# Design review: a nanobody against a Patescibacteria response regulatory domain

The target is a response regulatory domain-containing protein from the Patescibacteria group, possibly shown here as a single domain.

Target sequence: MTKNPEKISRVILVIEDDEPTREAILWKLNKSGYQGDSAGDGIAGLEMLKQKQYSGVLLDLRMPRGDGYYFMEEKNKDQELKKVPVIVFSNFSQPEFVNRSLELGAKGYLVKAQHSVDQIVEELTNCLENGICSIDR

Starting nanobody (VHH), numbered sequentially along the chain like the target: EVQLVESGGGLVQAGGSLRLSCVASGIDQYFHYQAWYRQPPGNERDWVATIGIGYPWYADSVKGRFTVSRDNAKNTLYLQMNSLEPEDTATYYCWDIWYEIWGQGTLVTVSS

The predicted pose of the binder on its target:
């Protein structure tokens, strides 16, 4: 049997203001064969997105400076940056947040309370690699 | 400390108009997403409208009748309500995504 090509390393940007959550996700991404960069708010995240090529973005909505909607709205103004897929992970489960995120082009929406860190990384990588993207209620 | 204070509620005839205000204090120079919700008597709190840095968006039940806007210089969120119907009777609340806080609410009663 011929060996399949090695897993392609991908760089994922994690935009999350809570440092323990951010670090746990980055650790799990690294153990899963990805490289992770991080930012603590939407303004810093957008600056990083402009400076480096990412395979995808894991994006929190609630952040102190430049929230997740700020990030998506600004990203959508750039023809190249809007192509980078975004998966939202958020404590907000109300339809108005989910629906607006999808309208702004999010590929998936994960409610933090419904997932462990392992599950968030699994859902994220499945969405990016296979196009199977979860949209939680 | 951060506070949101709603005002402008009252009794109005069906077909009439009201403008609600939500004054924010203690908030930094950037407004995050802010929203209006309403709680009809005996019912759950329902989403009405949200404004961020782009265009605002609305619940289907109020589209074309309600307009949300914000004056950053006054740290004030507005809800202009036109063509009011008795079904719009509710306590109206403002909300801020970052602070996750509510105002005290302002009662709107629409009589037929």
């Amino acid at each position: 049997m011929t060996k399949n090509p090695e897993k392609i390393s991908r760089v994922i940007l994690v935009i999350e203001d809570d440092e323990p959550t951010r670090e746990a996700i980055l650790w799990k991404l690294n153990k899963s064969g990805y490289q992770g960069d991080s930012a603590g708010d939407g303004i810093a995240g957008l600056e990083m997105l402009k400076q480096k090529q990412y395979s995808g973005v894991l994006l929190d909505l609630r952040m102190p400076r430049g929230d997740g909607y700020y990030f998506m709205e600004e990203k959508n103004k750039d023809q190249e940056l809007k192509k980078v897929p975004v998966i939202v992970f958020s404590n907000f489960s109300q339809p108005e947040f989910v629906n607006r995120s999808l309208e702004l082009g999010a590929k998936g929406y994960l409610v933090k309370a419904q997932h462990s860190v392992d599950q968030i990384v699994e859902e994220l990588t499945n969405c990016l690699e296979n196009g199977i993207c979860s949209i939680d209620r | 400390e951060v506070q949101l204070v709603e005002s402008g509620g009252g009794l109005v005839q069906a077909g009439g108009s009201l403008r609600l205000s939500c004054v924010a204090s203690g908030i930094d120079q950037y407004f995050h997403y802010q929203a209006w919700y309403r709680q009809p008597p005996g019912n759950e709190r329902d989403w009405v409208a949200t404004i961020g840095i782009g265009y605002p968006w609305y619940a289907d039940s109020v589209k074309g009748r309600f307009t949300v806007s914000r004056d950053n210089a006054k740290n004030t969120l507005y809800l202009q309500m036109n063509s009011l119907e008795p079904e719009d009777t509710a306590t109206y609340y403002c909300w801020d995504i970052w602070y996750e806080i509510w105002g005290q609410g302002t009662l709107v009663t629409v009589s037929s």

Every structure and outcome here reflects a computed prediction of the interface, not a laboratory measurement.

## Trial 1: E to G at position 100

With E changed to G at binder position 100, in CDR3, the predicted strength of binding shrank. E100 had formed a salt bridge with target R62 and rested against target F92. The variant could not be placed on the target with confidence, so its contacts were unknown. Glycine offers neither charge nor side-chain surface, and the missing partner for R62 was a likely cause. The starting design remained the incumbent, the best design so far.

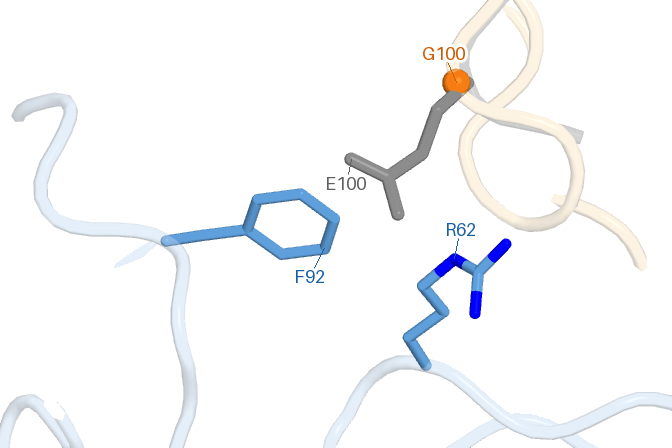
E to G at binder position 100 beside target R62 and F92, with the old side chain in gray, the new one in orange and target residues in blue. Here and below, any dashes link polar atoms that lie close in one sampled model; the text counts only contacts that most of the models share.

## Trial 2: Y to G at position 33

Mutated from Y to G at position 33, in CDR1, the binder was predicted to bind less strongly. Y33 had made a backbone hydrogen bond to target D67 and lain against target D67 and Y69. Glycine kept the hydrogen bond, which needs no side chain, but lost the packing. The backbone bond alone was apparently not enough, and the mutation was dropped.

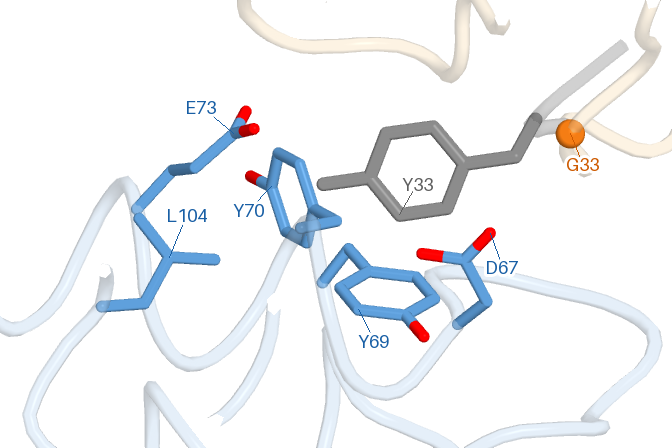
Y to G at binder position 33, with target D67, Y69, Y70 and E73.

## Trial 3: W to K at position 98

Swapping W for K at position 98, in CDR3, left a far weaker binder in the prediction. The tryptophan had covered the target loop residues R62, M63 and P64 while its backbone hydrogen-bonded to R62. No reliable binding arrangement emerged with lysine. A thin, flexible, charged chain probably could not replace the broad face of the indole ring. W98 stayed.

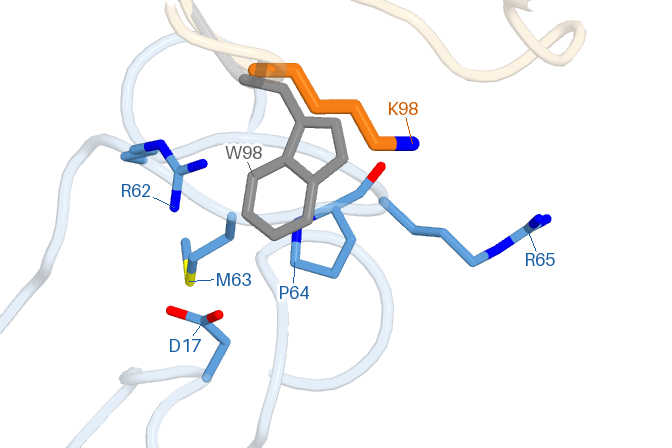
W to K at binder position 98, with the variant laid onto the earlier design's pose near target D17, R62, M63, P64 and R65.

## Trial 4: Y to T at position 33

In terms of predicted binding, Y to T at position 33 made the binder far superior to the incumbent. Threonine kept the backbone hydrogen bond to target D67 and the packing against target Y69. Where tyrosine had leaned on D67, it added a further hydrogen bond.

Threonine holds a hydroxyl and a methyl group close to the backbone, which probably let it serve both an acidic and an aromatic neighbor. Glycine had offered neither group. The T33 design became the incumbent.

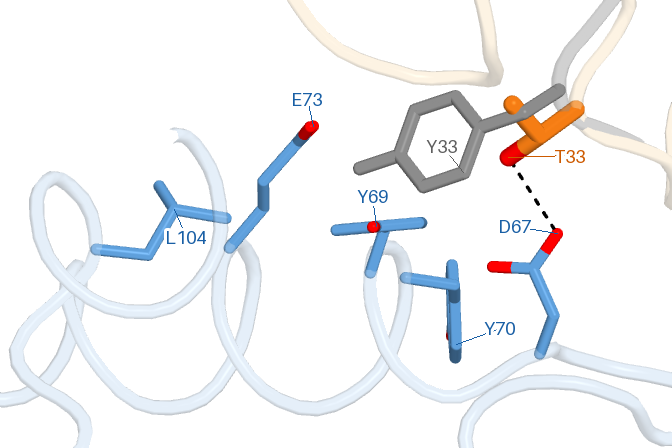
Y to T at binder position 33, shown among target D67, Y69, Y70 and E73.

## Trial 5: I to Y at position 97

For the variant with I changed to Y at position 97, in CDR3, computed binding strength fell sharply. In the incumbent, I97 had sat against target Y69 and F92, with a backbone hydrogen bond to target R62. The tyrosine variant had no dependable placement. Its rigid ring may have been hard to fit between the target's aromatics, and its hydroxyl may have lacked a partner there. I97 was retained.

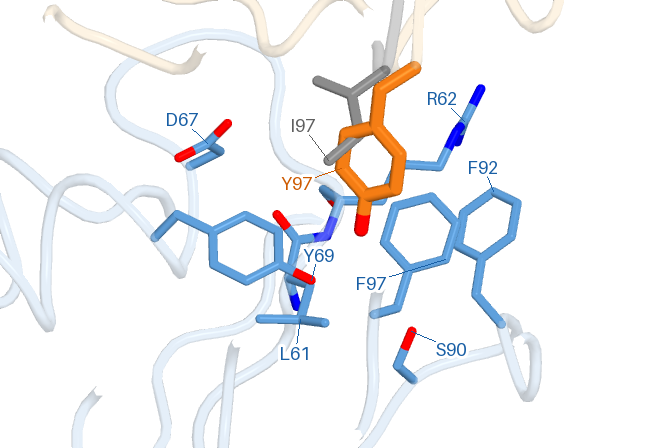
I to Y at binder position 97, with target L61, R62, D67, Y69, F92 and F97.

## Trial 6: H to S at position 32

When H became S at position 32, in CDR1, the binder was expected to bind about as strongly as before. H32 had hydrogen-bonded to the backbone of target P64, whereas the shorter serine only grazed target D67. Losing that bond at no evident cost suggested that it contributed little. With nothing gained, the incumbent kept H32.

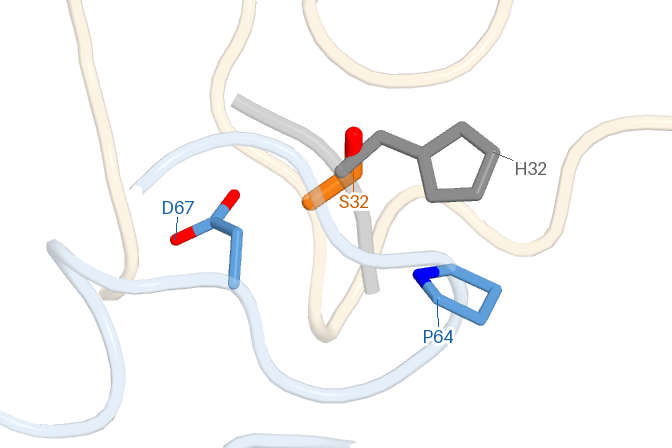
H to S at binder position 32, near target P64 and D67.

## Trial 7: W to L at position 95

Putting L in place of W at position 95, in CDR3, gave a much weaker predicted binder. W95 had lain against target F92 and F97, and with leucine the complex could not be modelled confidently. Leucine is also hydrophobic, so the result suggested that this pair of phenylalanines needed the reach or flat aromatic surface of tryptophan. The mutation was discarded.

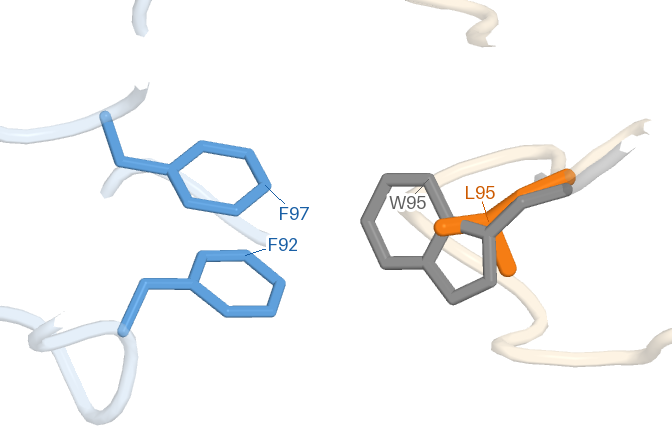
W to L at binder position 95, beside target F92 and F97.

## Trial 8: E to R at position 100

For binding the target, E to R at position 100 was predicted to make the binder inferior to the incumbent. Arginine still lay against target R62 and F92, but the salt bridge gave way to like charges in close proximity. Glycine and arginine had now both fared worse than glutamate, one removing the packing surface and one preserving it. The negative charge was therefore probably what mattered, and E100 stayed.

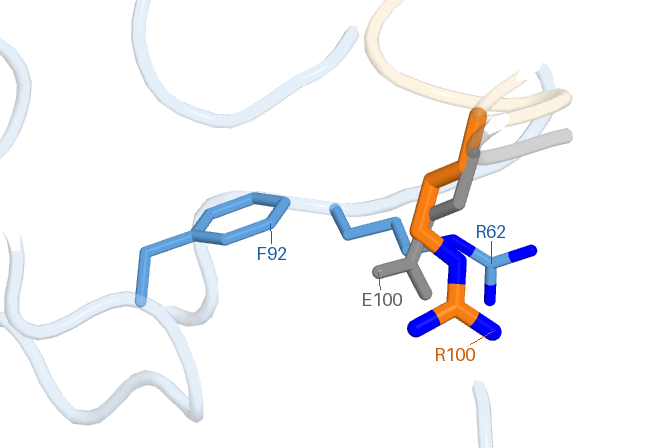
E to R at binder position 100, beside target R62 and F92.

## Trial 9: W to E at position 98

With W changed to E at position 98, modelled binding strength dropped steeply. In this incumbent the tryptophan had touched target D17 as well as R62, M63 and P64, and its backbone had bonded to R62. The glutamate variant yielded no trustworthy pose.

An acid might seem a good match for target R62, but it would also have been near the acidic D17. Since both charges fared badly here, loss of the large ring was the simplest shared explanation. W98 was kept.

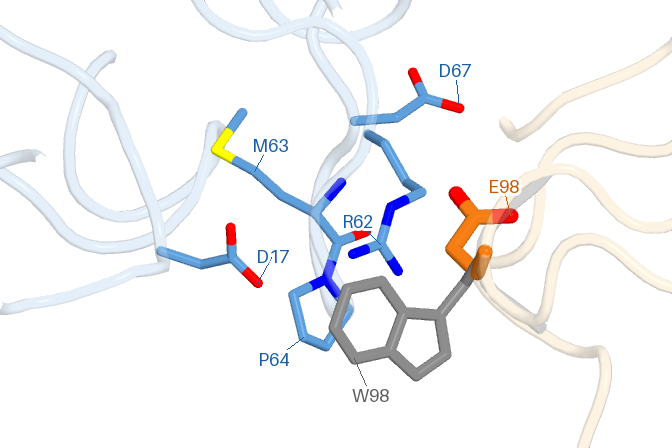
W to E at binder position 98, with target D17, R62, M63, P64 and D67.

## Trial 10: G to V at position 54

Once G was mutated to V at position 54, in CDR2, the binder was predicted to bind more strongly. G54 had made a backbone hydrogen bond to target E73. Valine lost that bond and only brushed target E73 and K77, so the contacts did not explain the gain. A branched residue restricts the backbone much more than glycine and may have steadied the loop, though this was conjecture. The new incumbent carried T33 and V54.

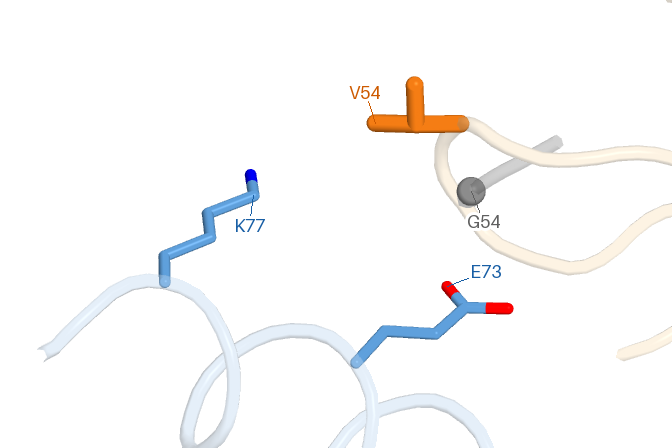
G to V at binder position 54, near target E73 and K77.

## Trial 11: T to D at position 33

Exchanging T for D at position 33 left a binder computed to be far weaker. T33 had hydrogen-bonded to target D67 through both backbone and side chain, and had packed against target Y69. The position of the aspartate variant on the target was uncertain.

Aspartate is close to threonine in size, but it would have set a negative charge beside D67 and removed both the hydroxyl donor and the methyl group. Being small and polar was evidently insufficient. T33 remained.

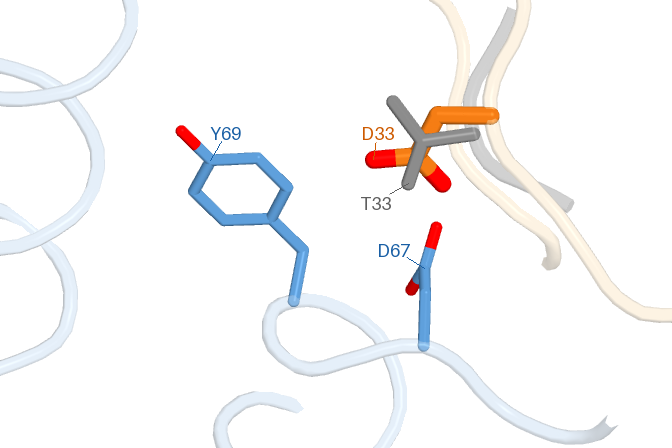
T to D at binder position 33, beside target D67 and Y69.

## Trial 12: I to L at position 53

In predicted binding, I to L at position 53, in CDR2, put the binder roughly on par with the incumbent. I53 had rested against target Y70 and made a backbone hydrogen bond to target E73. Leucine kept the Y70 contact without the hydrogen bond. The two isomers seemed to supply comparable hydrophobic surface, and the bond appeared dispensable. The incumbent was unchanged.

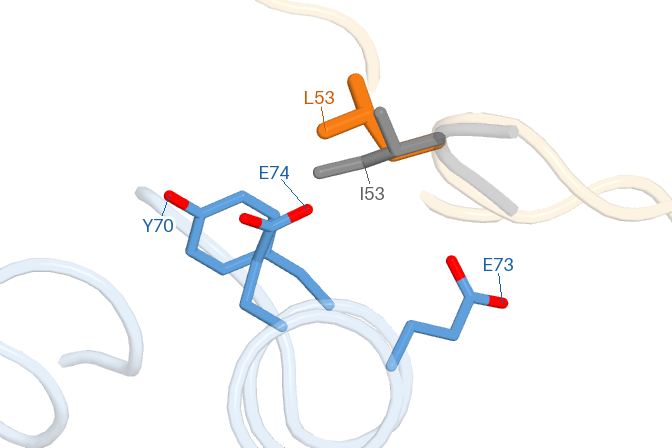
I to L at binder position 53, with target Y70, E73 and E74.

## Trial 13: W to S at position 95

For the W to S variant at position 95, the expected strength of binding shrank greatly. Serine held no consistent contact with the target, where tryptophan had met target F92 and F97. Its neighbors changed too: binder I97 gained contact with target F97 but lost target Y69, and binder E100 lost target F92.

Together with the leucine result, this suggested that the large ring both covered the phenylalanines and helped position the rest of CDR3. W95 was retained.

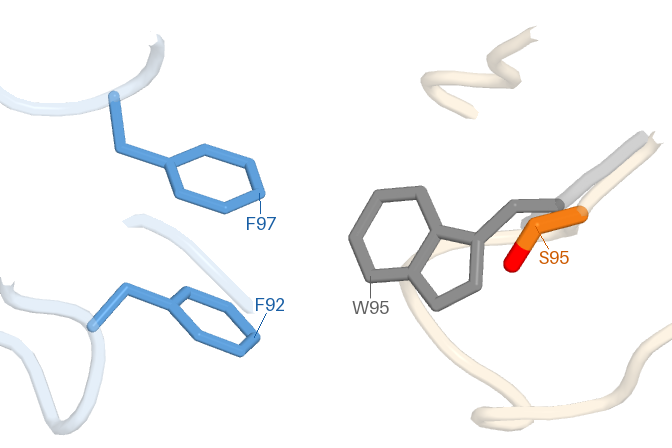
W to S at binder position 95, beside target F92 and F97.

## Trial 14: I to F at position 97

After a mutation from I to F at position 97, the binder was modelled as binding less strongly. Isoleucine had touched target D67, Y69 and F92. Phenylalanine kept those contacts, reached target L61, R62 and F97, and made a backbone hydrogen bond to R62. Elsewhere, binder H32 lost its bond to the backbone of target P64, and binder T33 lost its packing against target Y69.

Wider contact thus did not mean better predicted binding. The rigid ring may have crowded the site at the expense of T33, which would also fit the poor result with tyrosine. The mutation was dropped.

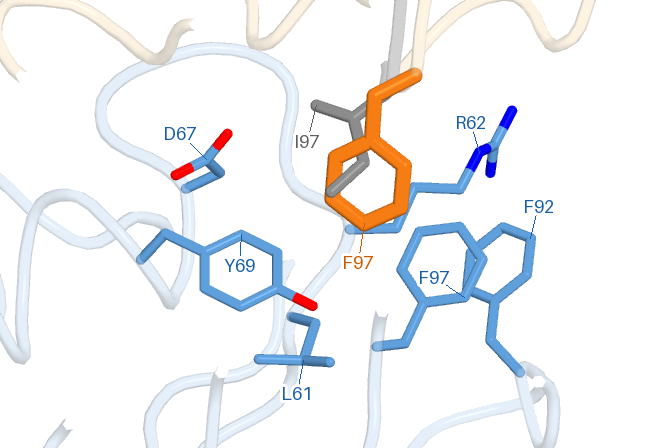
I to F at binder position 97, with target L61, R62, D67, Y69, F92 and F97.

## Trial 15: I to M at position 97

By the prediction, I to M at position 97 made the binder superior to the incumbent. Methionine preserved isoleucine's contacts with target D67, Y69 and F92, extended to target L61 and F97, and hydrogen-bonded through its backbone to target R62.

As with phenylalanine, the bond from binder H32 to target P64 disappeared, so that loss was unlikely to explain the earlier setback. This time, however, binder T33 stayed against target Y69. A flexible, unbranched chain probably filled the site without disturbing its neighbors. M97 joined T33 and V54 in the incumbent.

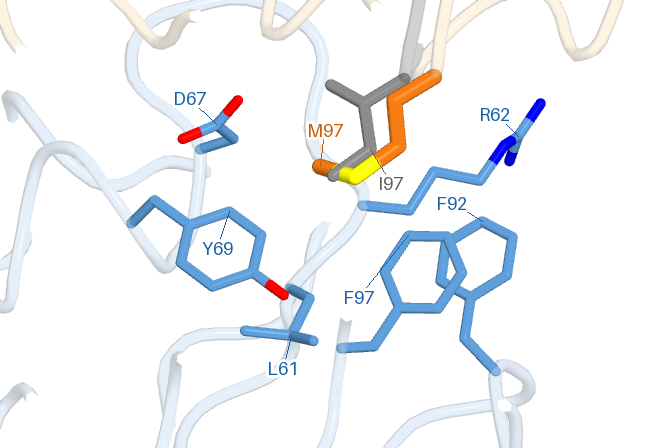
I to M at binder position 97, among target L61, R62, D67, Y69, F92 and F97.

## Trial 16: I to L at position 53

Tried again with M97 present, I to L at position 53 left predicted binding essentially level. Both residues lay against target Y70, again suggesting that this contact was indifferent to where the side chain branched. The incumbent kept I53.

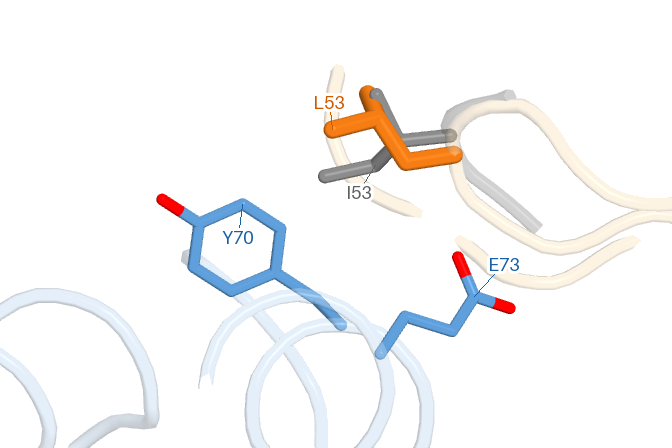
I to L at binder position 53, near target Y70 and E73.

## The best design and what the target favors

The best design carried Y to T at position 33, G to V at position 54 and I to M at position 97. Its interface was modelled with confidence, and it was predicted to bind far better than the starting nanobody.

Final sequence: EVQLVESGGGLVQAGGSLRLSCVASGIDQYFHTQAWYRQPPGNERDWVATIGIVYPWYADSVKGRFTVSRDNAKNTLYLQMNSLEPEDTATYYCWDMWYEIWGQGTLVTVSS

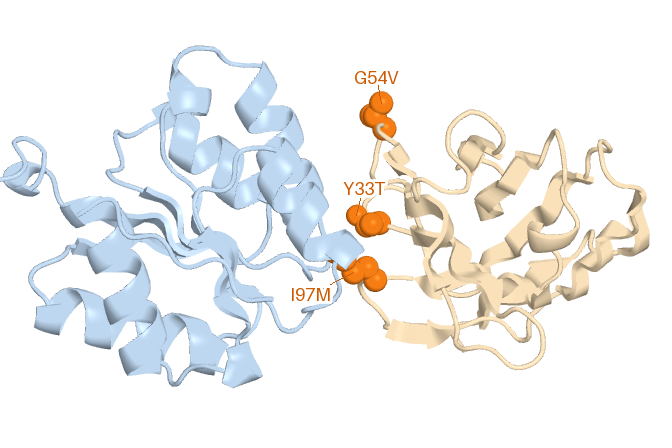
The whole final complex, with the target in pale blue, the binder in pale orange and the side chains that differ from the start as orange spheres.

The predictions favored an interface carried by CDR3 and position 33. They preferred tryptophan at binder position 95, against target F92 and F97, and at 98, across target D17 and the R62 to P64 loop. Position 97 did best with flexible, hydrophobic methionine, reaching target L61, Y69, F92 and F97. Position 100 favored an acid opposite target R62, and position 33 favored threonine, bonding to target D67 while touching Y69.

The periphery appeared more tolerant. Binder position 32 accepted serine, 53 took either isoleucine or leucine against target Y70, and 54 preferred valine to glycine for reasons the contacts left open. Other binder contacts in the final model went untested: F31 with target I43 and G66, framework Y37 and W47 with target E96, Y55 with target E73 and K77, and W57 with target Y69 and R100.

The predictions argued against replacing either CDR3 tryptophan with a smaller or charged residue, putting an aromatic ring at binder position 97, or stripping position 33 or 100 down to glycine. They also disfavored like charges facing target R62 or D67.